# Fitting a minibinder to a CopG family transcriptional regulator

How do you grip a surface where acidic side chains sit right beside greasy ones? This mostly helical site on a CopG family transcriptional regulator mixes aspartates and glutamates with tryptophan, methionine, leucine and alanine. A binder has to cover the nonpolar parts without leaving the carboxylates cut off from water or a polar partner.

The target sequence: MPAACMIGPFHMTPEILARIATARGYRDLSDLARQALASTAAPTSPAERIETARRLRQMANEIVDLVALGEALGGTSWEEITHALNRRDPSTVAKEYADSVADWEAMPEEQMAAAAEGFEDLDDWYARHREDQDPELPTPVADLLNRH

The starting 64-residue minibinder: SEQLRAYRERLRELAEGDDPDAVLELAEEILSLISSGEISVGAGTLRYLENMYRYYRRRVRARR

Predicted structure:
């Protein structure tokens, strides 16, 4: 039971999986932004600089998409999601996400567990990059999985 | 997109069956179309397809 109580398929929901995917997005965006800053002193072409900035924008847009999906999977209303997205029509927004919501809600339990594998890397990443002003959370992602 | 919806329906049908090789092949094909830009998907759909691909790749290897 101790291993199952730590991280097990009984605690995985589509919402929690989407929040893990979102956390991976946050980590990747942070790493790319840091890499982009470190290259400021190095010669780069105008095309390379623009491409990197566009990649950062694309990653941020993907994170918004995953956060909205996770909110929907967690039961947040389409009215609230639409307002937060600065959109006007909840019916249109709900239709845009309908297929993704259905897919994630139908995902078999063992498939969800496999998709969540490696989440420990996110907690390791946070511990390595946390600064004094950041929350002192040793395992923010594992804590998400253990709330039950 | 109607094209993506047809692919996703086919993928669901195969996944309910007993042919993980067929699921893996179709998932790989869809991911290739996304990578080439021939179809466009949101992040949720892409993550779902990537998760499915990795899951069935593992199952195919384990059957040996």
């Amino acid at each position: 039971m101790p291993a199952a109580c730590m991280i097990g398929p009984f605690h995985m929901t589509p919402e929690i999986l989407a929040r893990i995917a979102t956390a991976r997005g946050y980590r990747d965006l942070s790493d790319l932004a840091r890499q982009a800053l470190a290259s400021t002193a190095a010669p780069t072409s105008p095309a390379e600089r623009i491409e990197t900035a566009r990649r950062l924008r694309q990653m941020a847009n993907e994170i918004v998409d995953l956060v909205a999906l996770g909110e929907a999977l967690g039961g947040t209303s389409w009215e609230e999601i639409t307002h937060a997205l600065n959109r006007r029509d909840p019916s249109t927004v709900a239709k845009e996400y309908a297929d993704s919501v259905a897919d994630w809600e139908a995902m078999p339990e063992e498939q969800m567990a496999a998709a969540a594998e490696g989440f420990e890397d996110l907690d390791d990443w946070y511990a390595r990059h946390r600064e004094d002003q950041d929350p002192e959370l040793p395992t923010p992602v594992a804590d998400l999985l253990n709330r039950h | 997109s109607e094209q993506l919806r047809a692919y996703r329906e086919r993928l669901r049908e195969l996944a309910e069956g007993d042919d993980p090789d067929a699921v893996l092949e179709l998932a790989e094909e869809i991911l290739s179309l996304i990578s080439s830009g021939e179809i466009s998907v949101g992040a949720g759909t892409l993550r779902y397809l990537e998760n499915m691909y990795r899951y069935y790749r593992r199952r195919v290897r384990a059957r040996r």

All structures here are predicted, and every binding outcome is computed from them rather than measured.

At the start, the binder's helix 1 offers R5, R8 and R12 to target D99 and D103. Its helix 3 runs from A43, against target E62, D65 and L66, to R58, paired with target E117. Each design mutates the parent, meaning the best binder so far, and mutations carry forward only if the design beats it.

Design 1. R8Y and Y48F change both helices. R8 forms salt bridges with target D99 and D103 and hydrogen-bonds to the D99 backbone, while Y48 rests on target D103, W104 and M107. This variant is predicted to lose affinity. No reliable bound structure emerges, so the cause is uncertain, though losing a positive charge beside two aspartates is a candidate.

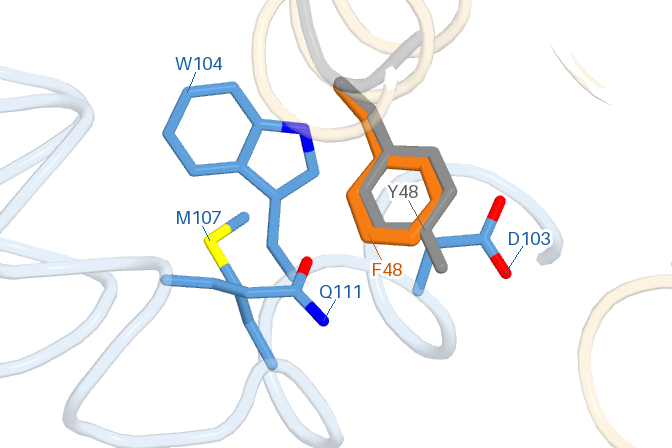
Y48F is shown with the old side chain in gray, the new one in orange, and target D103, W104, M107 and Q111 in blue. Throughout, dashed lines are the polar contacts of just the one model drawn; the discussion ignores those that don't recur across predictions.

Design 2. R12A replaces an arginine paired with target D103, and G44A adds a methyl group in helix 3, where the backbone hydrogen-bonds to target W104. In the model, the pair neither helps nor hurts binding. A12 makes no lasting contact, while A44 keeps the W104 bond, adds one to target D65 and touches L69. Binder R54 also comes near the like-charged target R24. Gains and losses may cancel.

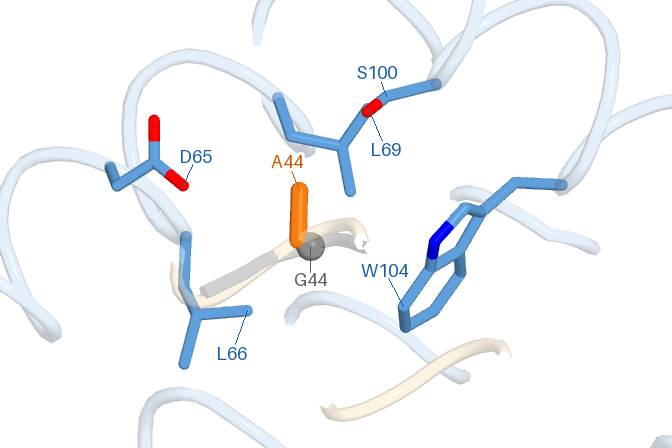
G44A is shown with target D65, L69 and W104.

Design 3. Y48F removes the hydroxyl from the ring lying on target D103, W104 and M107, and M52L changes a helix 3 residue that grazes target Q111. With both in the sequence, affinity is expected to be about unchanged. Both new residues keep the old contacts. The hydroxyl looks dispensable, which points to R8Y as the likelier problem in design 1.

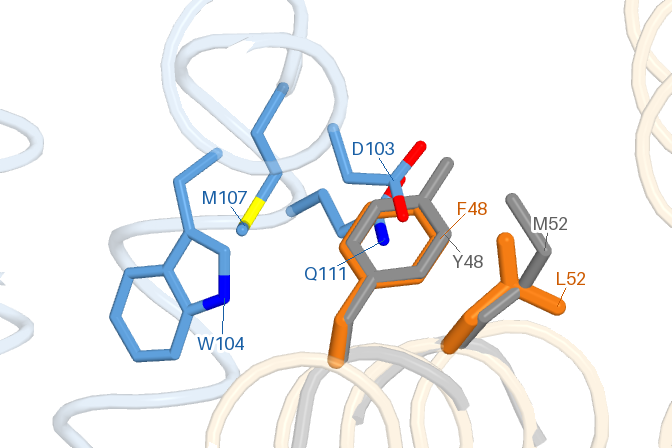
Y48F and M52L appear beside target D103, W104, M107 and Q111.

Design 4. R8K puts a different cation in place of the arginine that bridges target D99 and D103. Against the parent, its computed binding is roughly equivalent. K8 keeps the D103 salt bridge but lets go of D99, and binder Y48 slips off target W104. One charge pair here seems to be enough.

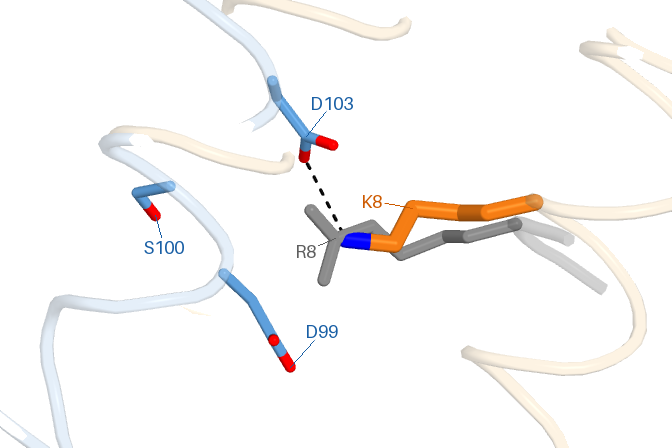
R8K is shown with target D99, S100 and D103.

Design 5. G42R changes a loop glycine that brushes target D65, M52F changes the methionine near target Q111, and Y55K replaces a helix 3 ring lying across target E110, Q111 and A114. Predicted affinity falls relative to the parent. The binder cannot be placed with confidence, so contacts cannot tell us which mutation is responsible.

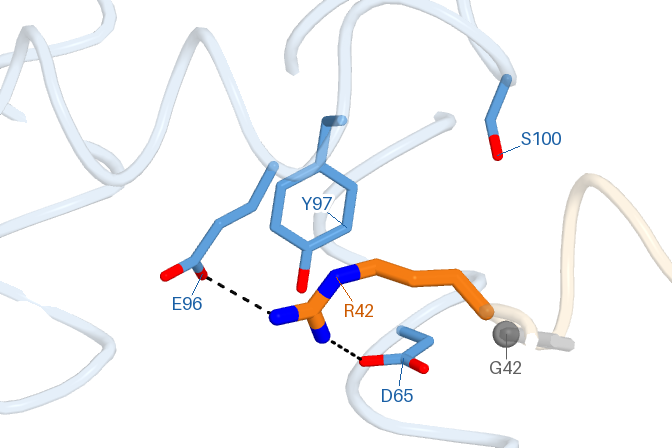
G42R is shown with target D65, E96, Y97 and S100.

Design 6. R5K shortens the helix 1 side chain that pairs with target D99. Binding holds steady, according to the model. K5 makes no persistent contact, suggesting that this salt bridge contributes little, as is common for ion pairs exposed to water.

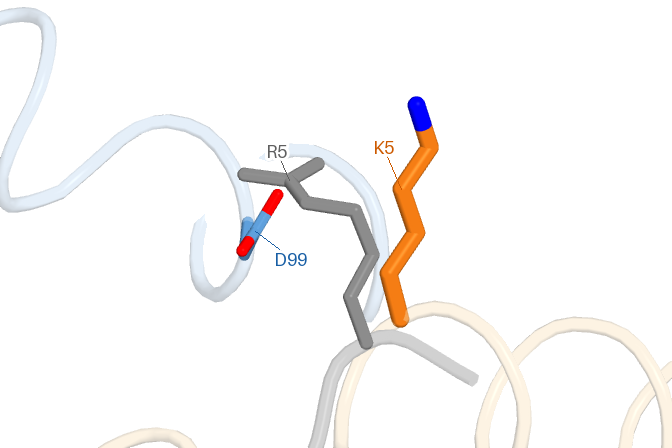
R5K appears with target D99.

Design 7. R5H and R8N replace both arginines that pair with target D99, including the one that also reaches D103. The variant loses predicted affinity. H5 hydrogen-bonds to D99, but N8 only skims D103, and neither forms a salt bridge. Since the position 5 contact seemed expendable and K8 was tolerated, the lost charge at position 8 is the likelier cause.

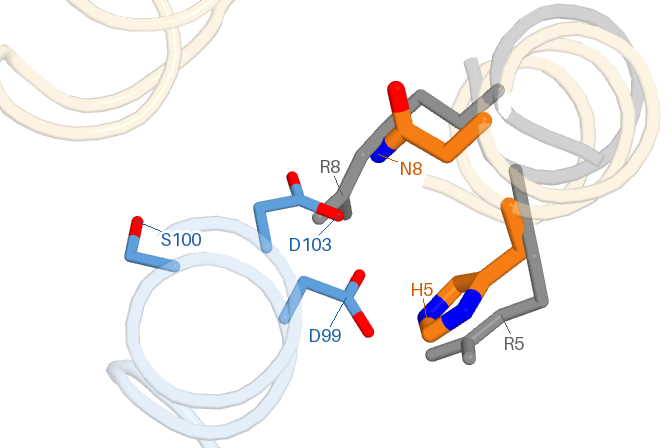
R8N and R5H are shown with target D99, S100 and D103.

Design 8. R5Q neutralizes a partner of target D99, and Y55H puts a smaller, more polar ring where tyrosine covers target E110, Q111 and A114. The combination hurts modelled binding. There is no dependable structure to inspect, but given design 6, suspicion leans toward position 55.

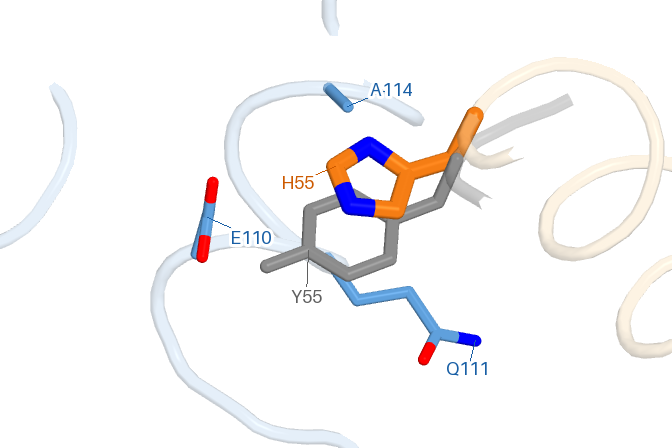
Y55H is shown with target E110, Q111 and A114.

Design 9. R12K, R47P and Y48K arrive together. R12 pairs with target D103, R47 lightly touches target E62, L66 and W104, and Y48 covers target D103, W104 and M107. With these mutations, affinity is expected to be far lower. No trustworthy complex is predicted. Proline may disrupt helix 3, and lysine may be a poor substitute for the ring, but their effects cannot be separated.

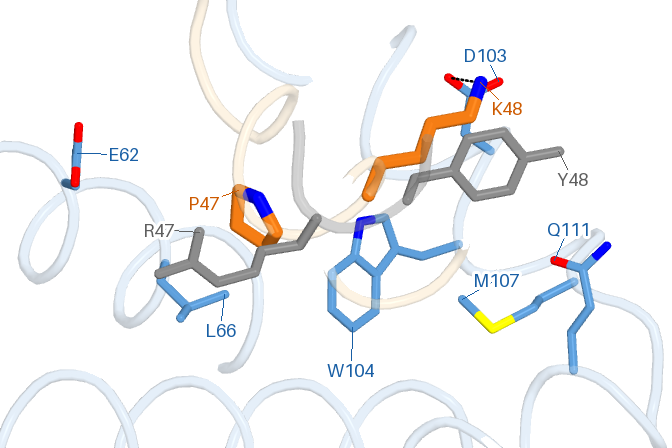
Y48K and R47P appear with target E62, L66, D103, W104 and M107.

Design 10. N51I replaces a polar helix 3 residue resting against target A115, and R58G removes the side chain paired with target E117. Compared with the parent, computed binding is better. I51 touches target W104 and M107 as well as A115, while G58 has no stable contact and binder Y48 loses its contact with W104. A hydrocarbon side chain on this nonpolar patch plausibly explains the gain, although neither mutation is tested alone. This becomes the parent.

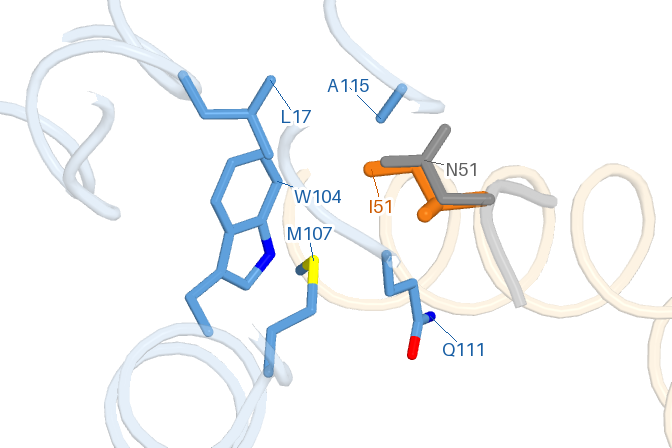
N51I is shown with target L17, W104, M107 and A115.

Design 11. G42N, Y48F and Y55Q change the loop and helix 3. In the new parent, G42 grazes target D65, Y48 lies on target D103 and M107, and Y55 covers target E110, Q111 and A114, hydrogen-bonding to E110. Predicted affinity falls. N42 bonds to the backbone of target E96 and F48 keeps its contacts, but Q55 holds only Q111, with a hydrogen bond. Binder T45 also loses its bonds to target S100. The new polar contacts apparently fail to repay those losses.

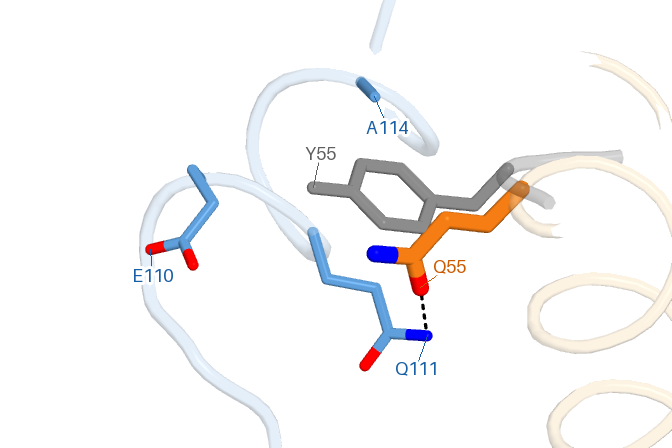
Y55Q appears beside target E110, Q111 and A114.

Design 12. R5Y changes a residue that now has no regular target contact, and G44F adds a ring where the backbone bonds to target W104. Binding drops sharply, according to the model. The bound arrangement is unresolved, but crowding is a reasonable guess, since a backbone this close to the target leaves little room for phenylalanine.

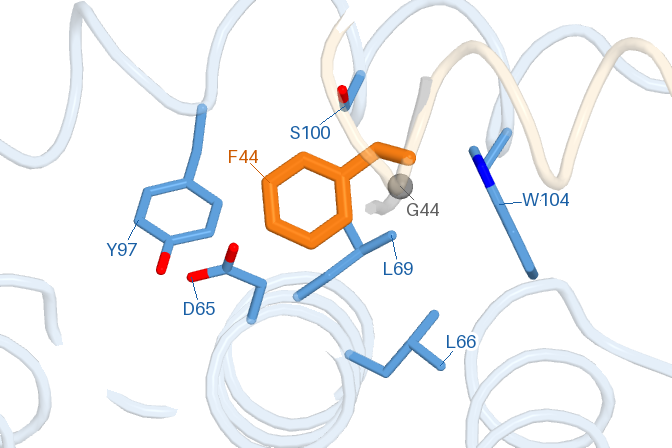
G44F is shown with target D65, L66, L69, Y97 and W104.

Design 13. L46I, M52Y and Y55T all lie in helix 3. L46 has no consistent target contact, M52 brushes target Q111, and Y55 spans target E110, Q111 and A114. This variant is predicted to lose affinity. I46 still makes no contact, Y52 settles against Q111, and T55 loses A114 and the hydrogen bond to E110. Elsewhere, binder R47 and R59 gain salt bridges to target E62 and E110, Y48 regains target W104, and A43 leaves target D65. These mixed changes give no clear explanation, though the smaller residue at 55 may matter.

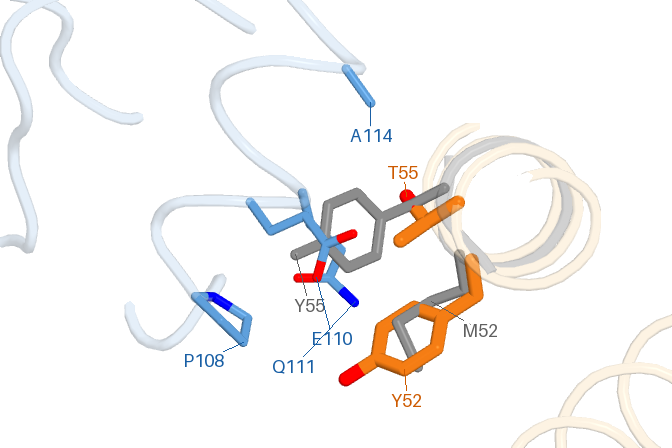
Y55T and M52Y appear with target P108, E110, Q111 and A114.

Design 14. G44Y alone replaces the glycine whose backbone bonds to target W104. In the model, it hurts binding badly. No convincing placement is found, but this time the loss belongs to a single mutation. Alanine was tolerated in design 2, while both aromatic variants fare far worse, which suggests a size limit.

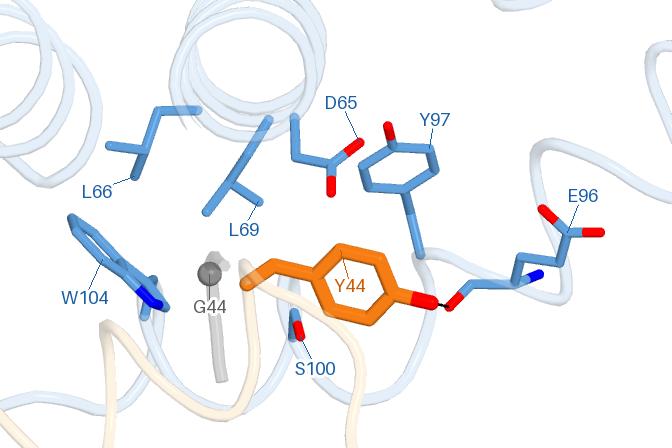
G44Y is shown with target D65, L69, Y97, S100 and W104.

Design 15. A43D changes the helix 3 alanine that sits against target E62 and D65. Once it is in the sequence, expected affinity is lower. D43 touches the same residues, placing its carboxylate beside two others. Repulsion probably outweighs a new hydrogen bond from binder T45 to target D103.

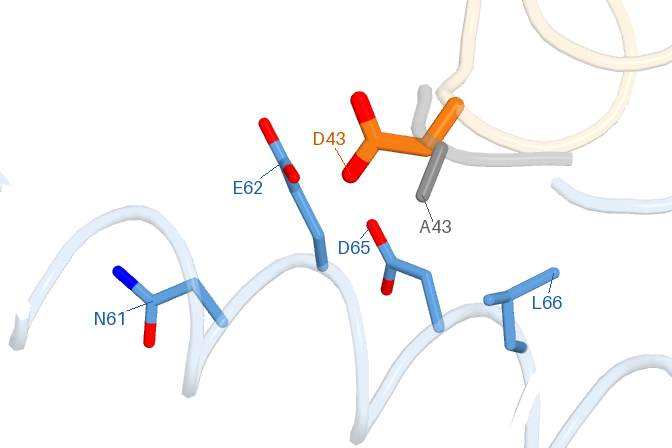
A43D appears with target N61, E62, D65 and L66.

Design 16. Y55F removes the hydroxyl from the tyrosine that covers target E110, Q111 and A114 and hydrogen-bonds to E110. Its computed binding is about equivalent to the parent's. F55 loses that bond but still covers all three residues, so the ring appears to do most of the work.

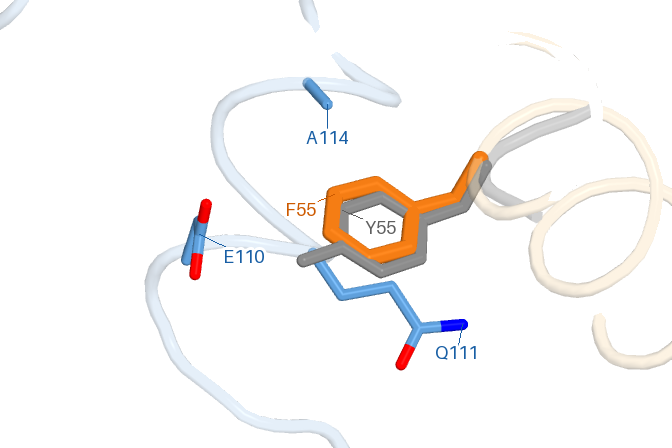
Y55F is shown with target E110, Q111 and A114.

Design 17. M52K puts a charge where methionine only just reaches target Q111. Predicted affinity rises relative to the parent. K52 lies against Q111 and hydrogen-bonds to it, binder Y56 also bonds to Q111, and Y48 returns to target W104. Lysine's flexible chain and donor tip probably suit this glutamine, and its charge may suit the acidic surroundings. K52 joins I51 and G58 in the parent.

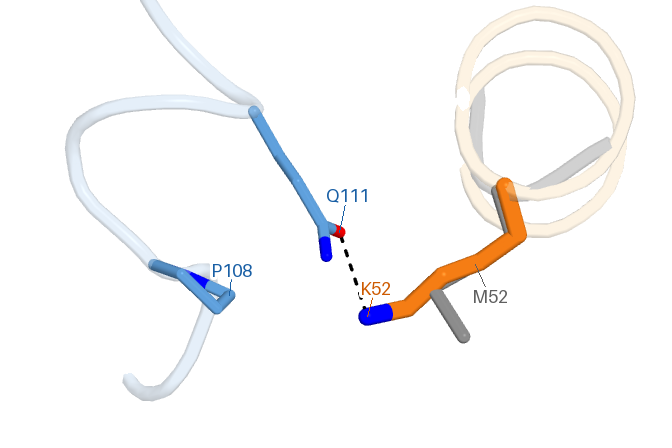
M52K appears beside target P108 and Q111.

Design 18. R8K, A15E and A43Y span both helices. R8 bridges target D99 and D103, A15 in helix 1 has no stable contact, and A43 touches target E62, D65 and L66. Binding rises, according to the model. K8 keeps the D103 salt bridge, E15 hydrogen-bonds to target Q111, and Y43 sets a larger side chain against alanine's old partners. Binder T45 gains a bond to D103, while R47 and Y48 leave target W104 and K52 keeps only its hydrogen bond to Q111. R8K alone was neutral in an earlier parent, so E15, Y43 or both probably supply the gain. All three carry forward.

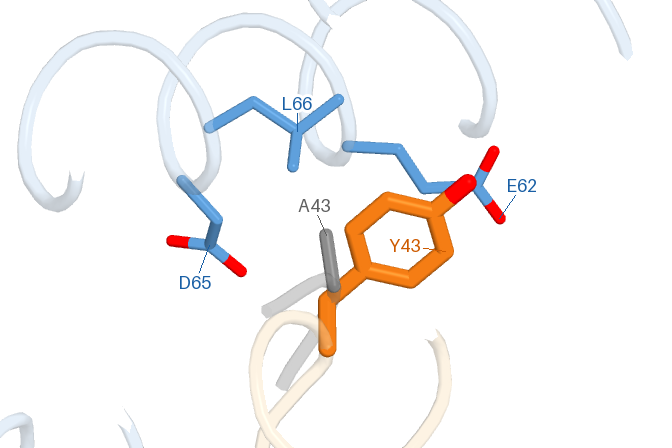
A43Y is shown with target E62, D65 and L66.

Design 19. Y55L puts a branched aliphatic side chain in place of the ring on target E110, Q111 and A114. The variant loses predicted affinity. L55 reaches Q111 and A114 but not E110, suggesting that this position needs a broad ring as well as hydrophobicity.

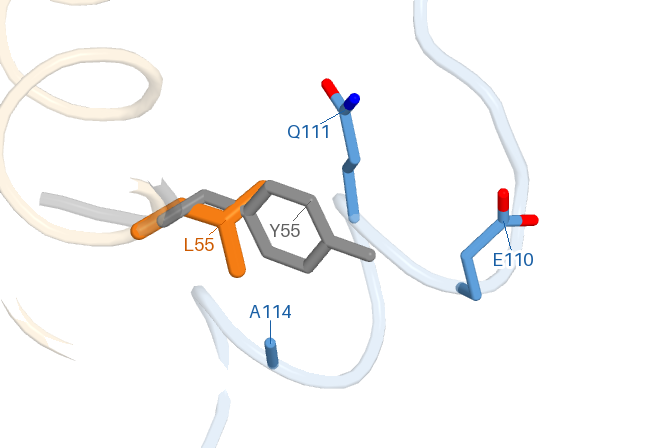
Y55L appears with target E110, Q111 and A114.

The best binder overall is design 18, which carries R8K, A15E, A43Y, N51I, M52K and R58G. Its predicted binding is far better than the starting design's, and its interface is modelled with confidence.

Its sequence: SEQLRAYKERLRELEEGDDPDAVLELAEEILSLISSGEISVGYGTLRYLEIKYRYYRGRVRARR

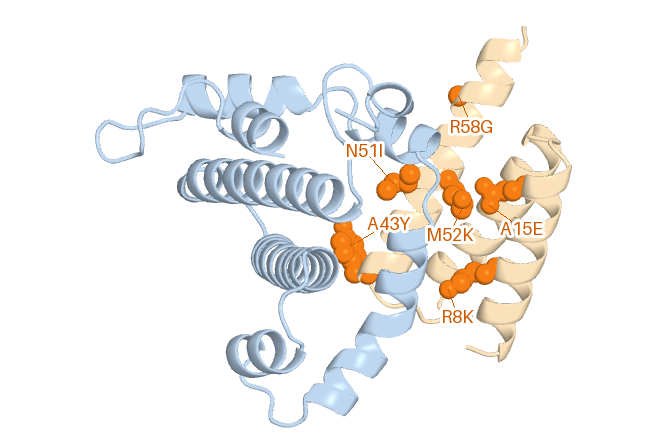
The whole final complex is shown with the target in pale blue, the binder in pale orange, and side chains that differ from the start as orange spheres.

So what does this target want? The predictions favor an interface carried mainly by binder helix 3. Position 44 should stay small, with its backbone bonded to target W104, while neighboring T45 bonds to target S100 and D103. Tyrosine or phenylalanine suits position 48, against target D103, and position 55, across target E110, Q111 and A114. The best design also has isoleucine at 51 on the nonpolar patch of target W104, M107 and A115, and tyrosine at 43 over target E62, D65 and L66, although both arrived alongside other mutations.

Around that core, the predictions favor arginine or lysine at position 8 for target D103, and hydrogen-bond partners for target Q111: lysine at 52 and possibly glutamate at 15. The salt bridges from positions 5, 12 and 58 look expendable. The clearest things to avoid are a bulky ring at 44, a negative charge at 43 and a smaller side chain at 55. Combined mutations also caution against a neutral residue at 8, and against proline at 47 together with lysine at 48.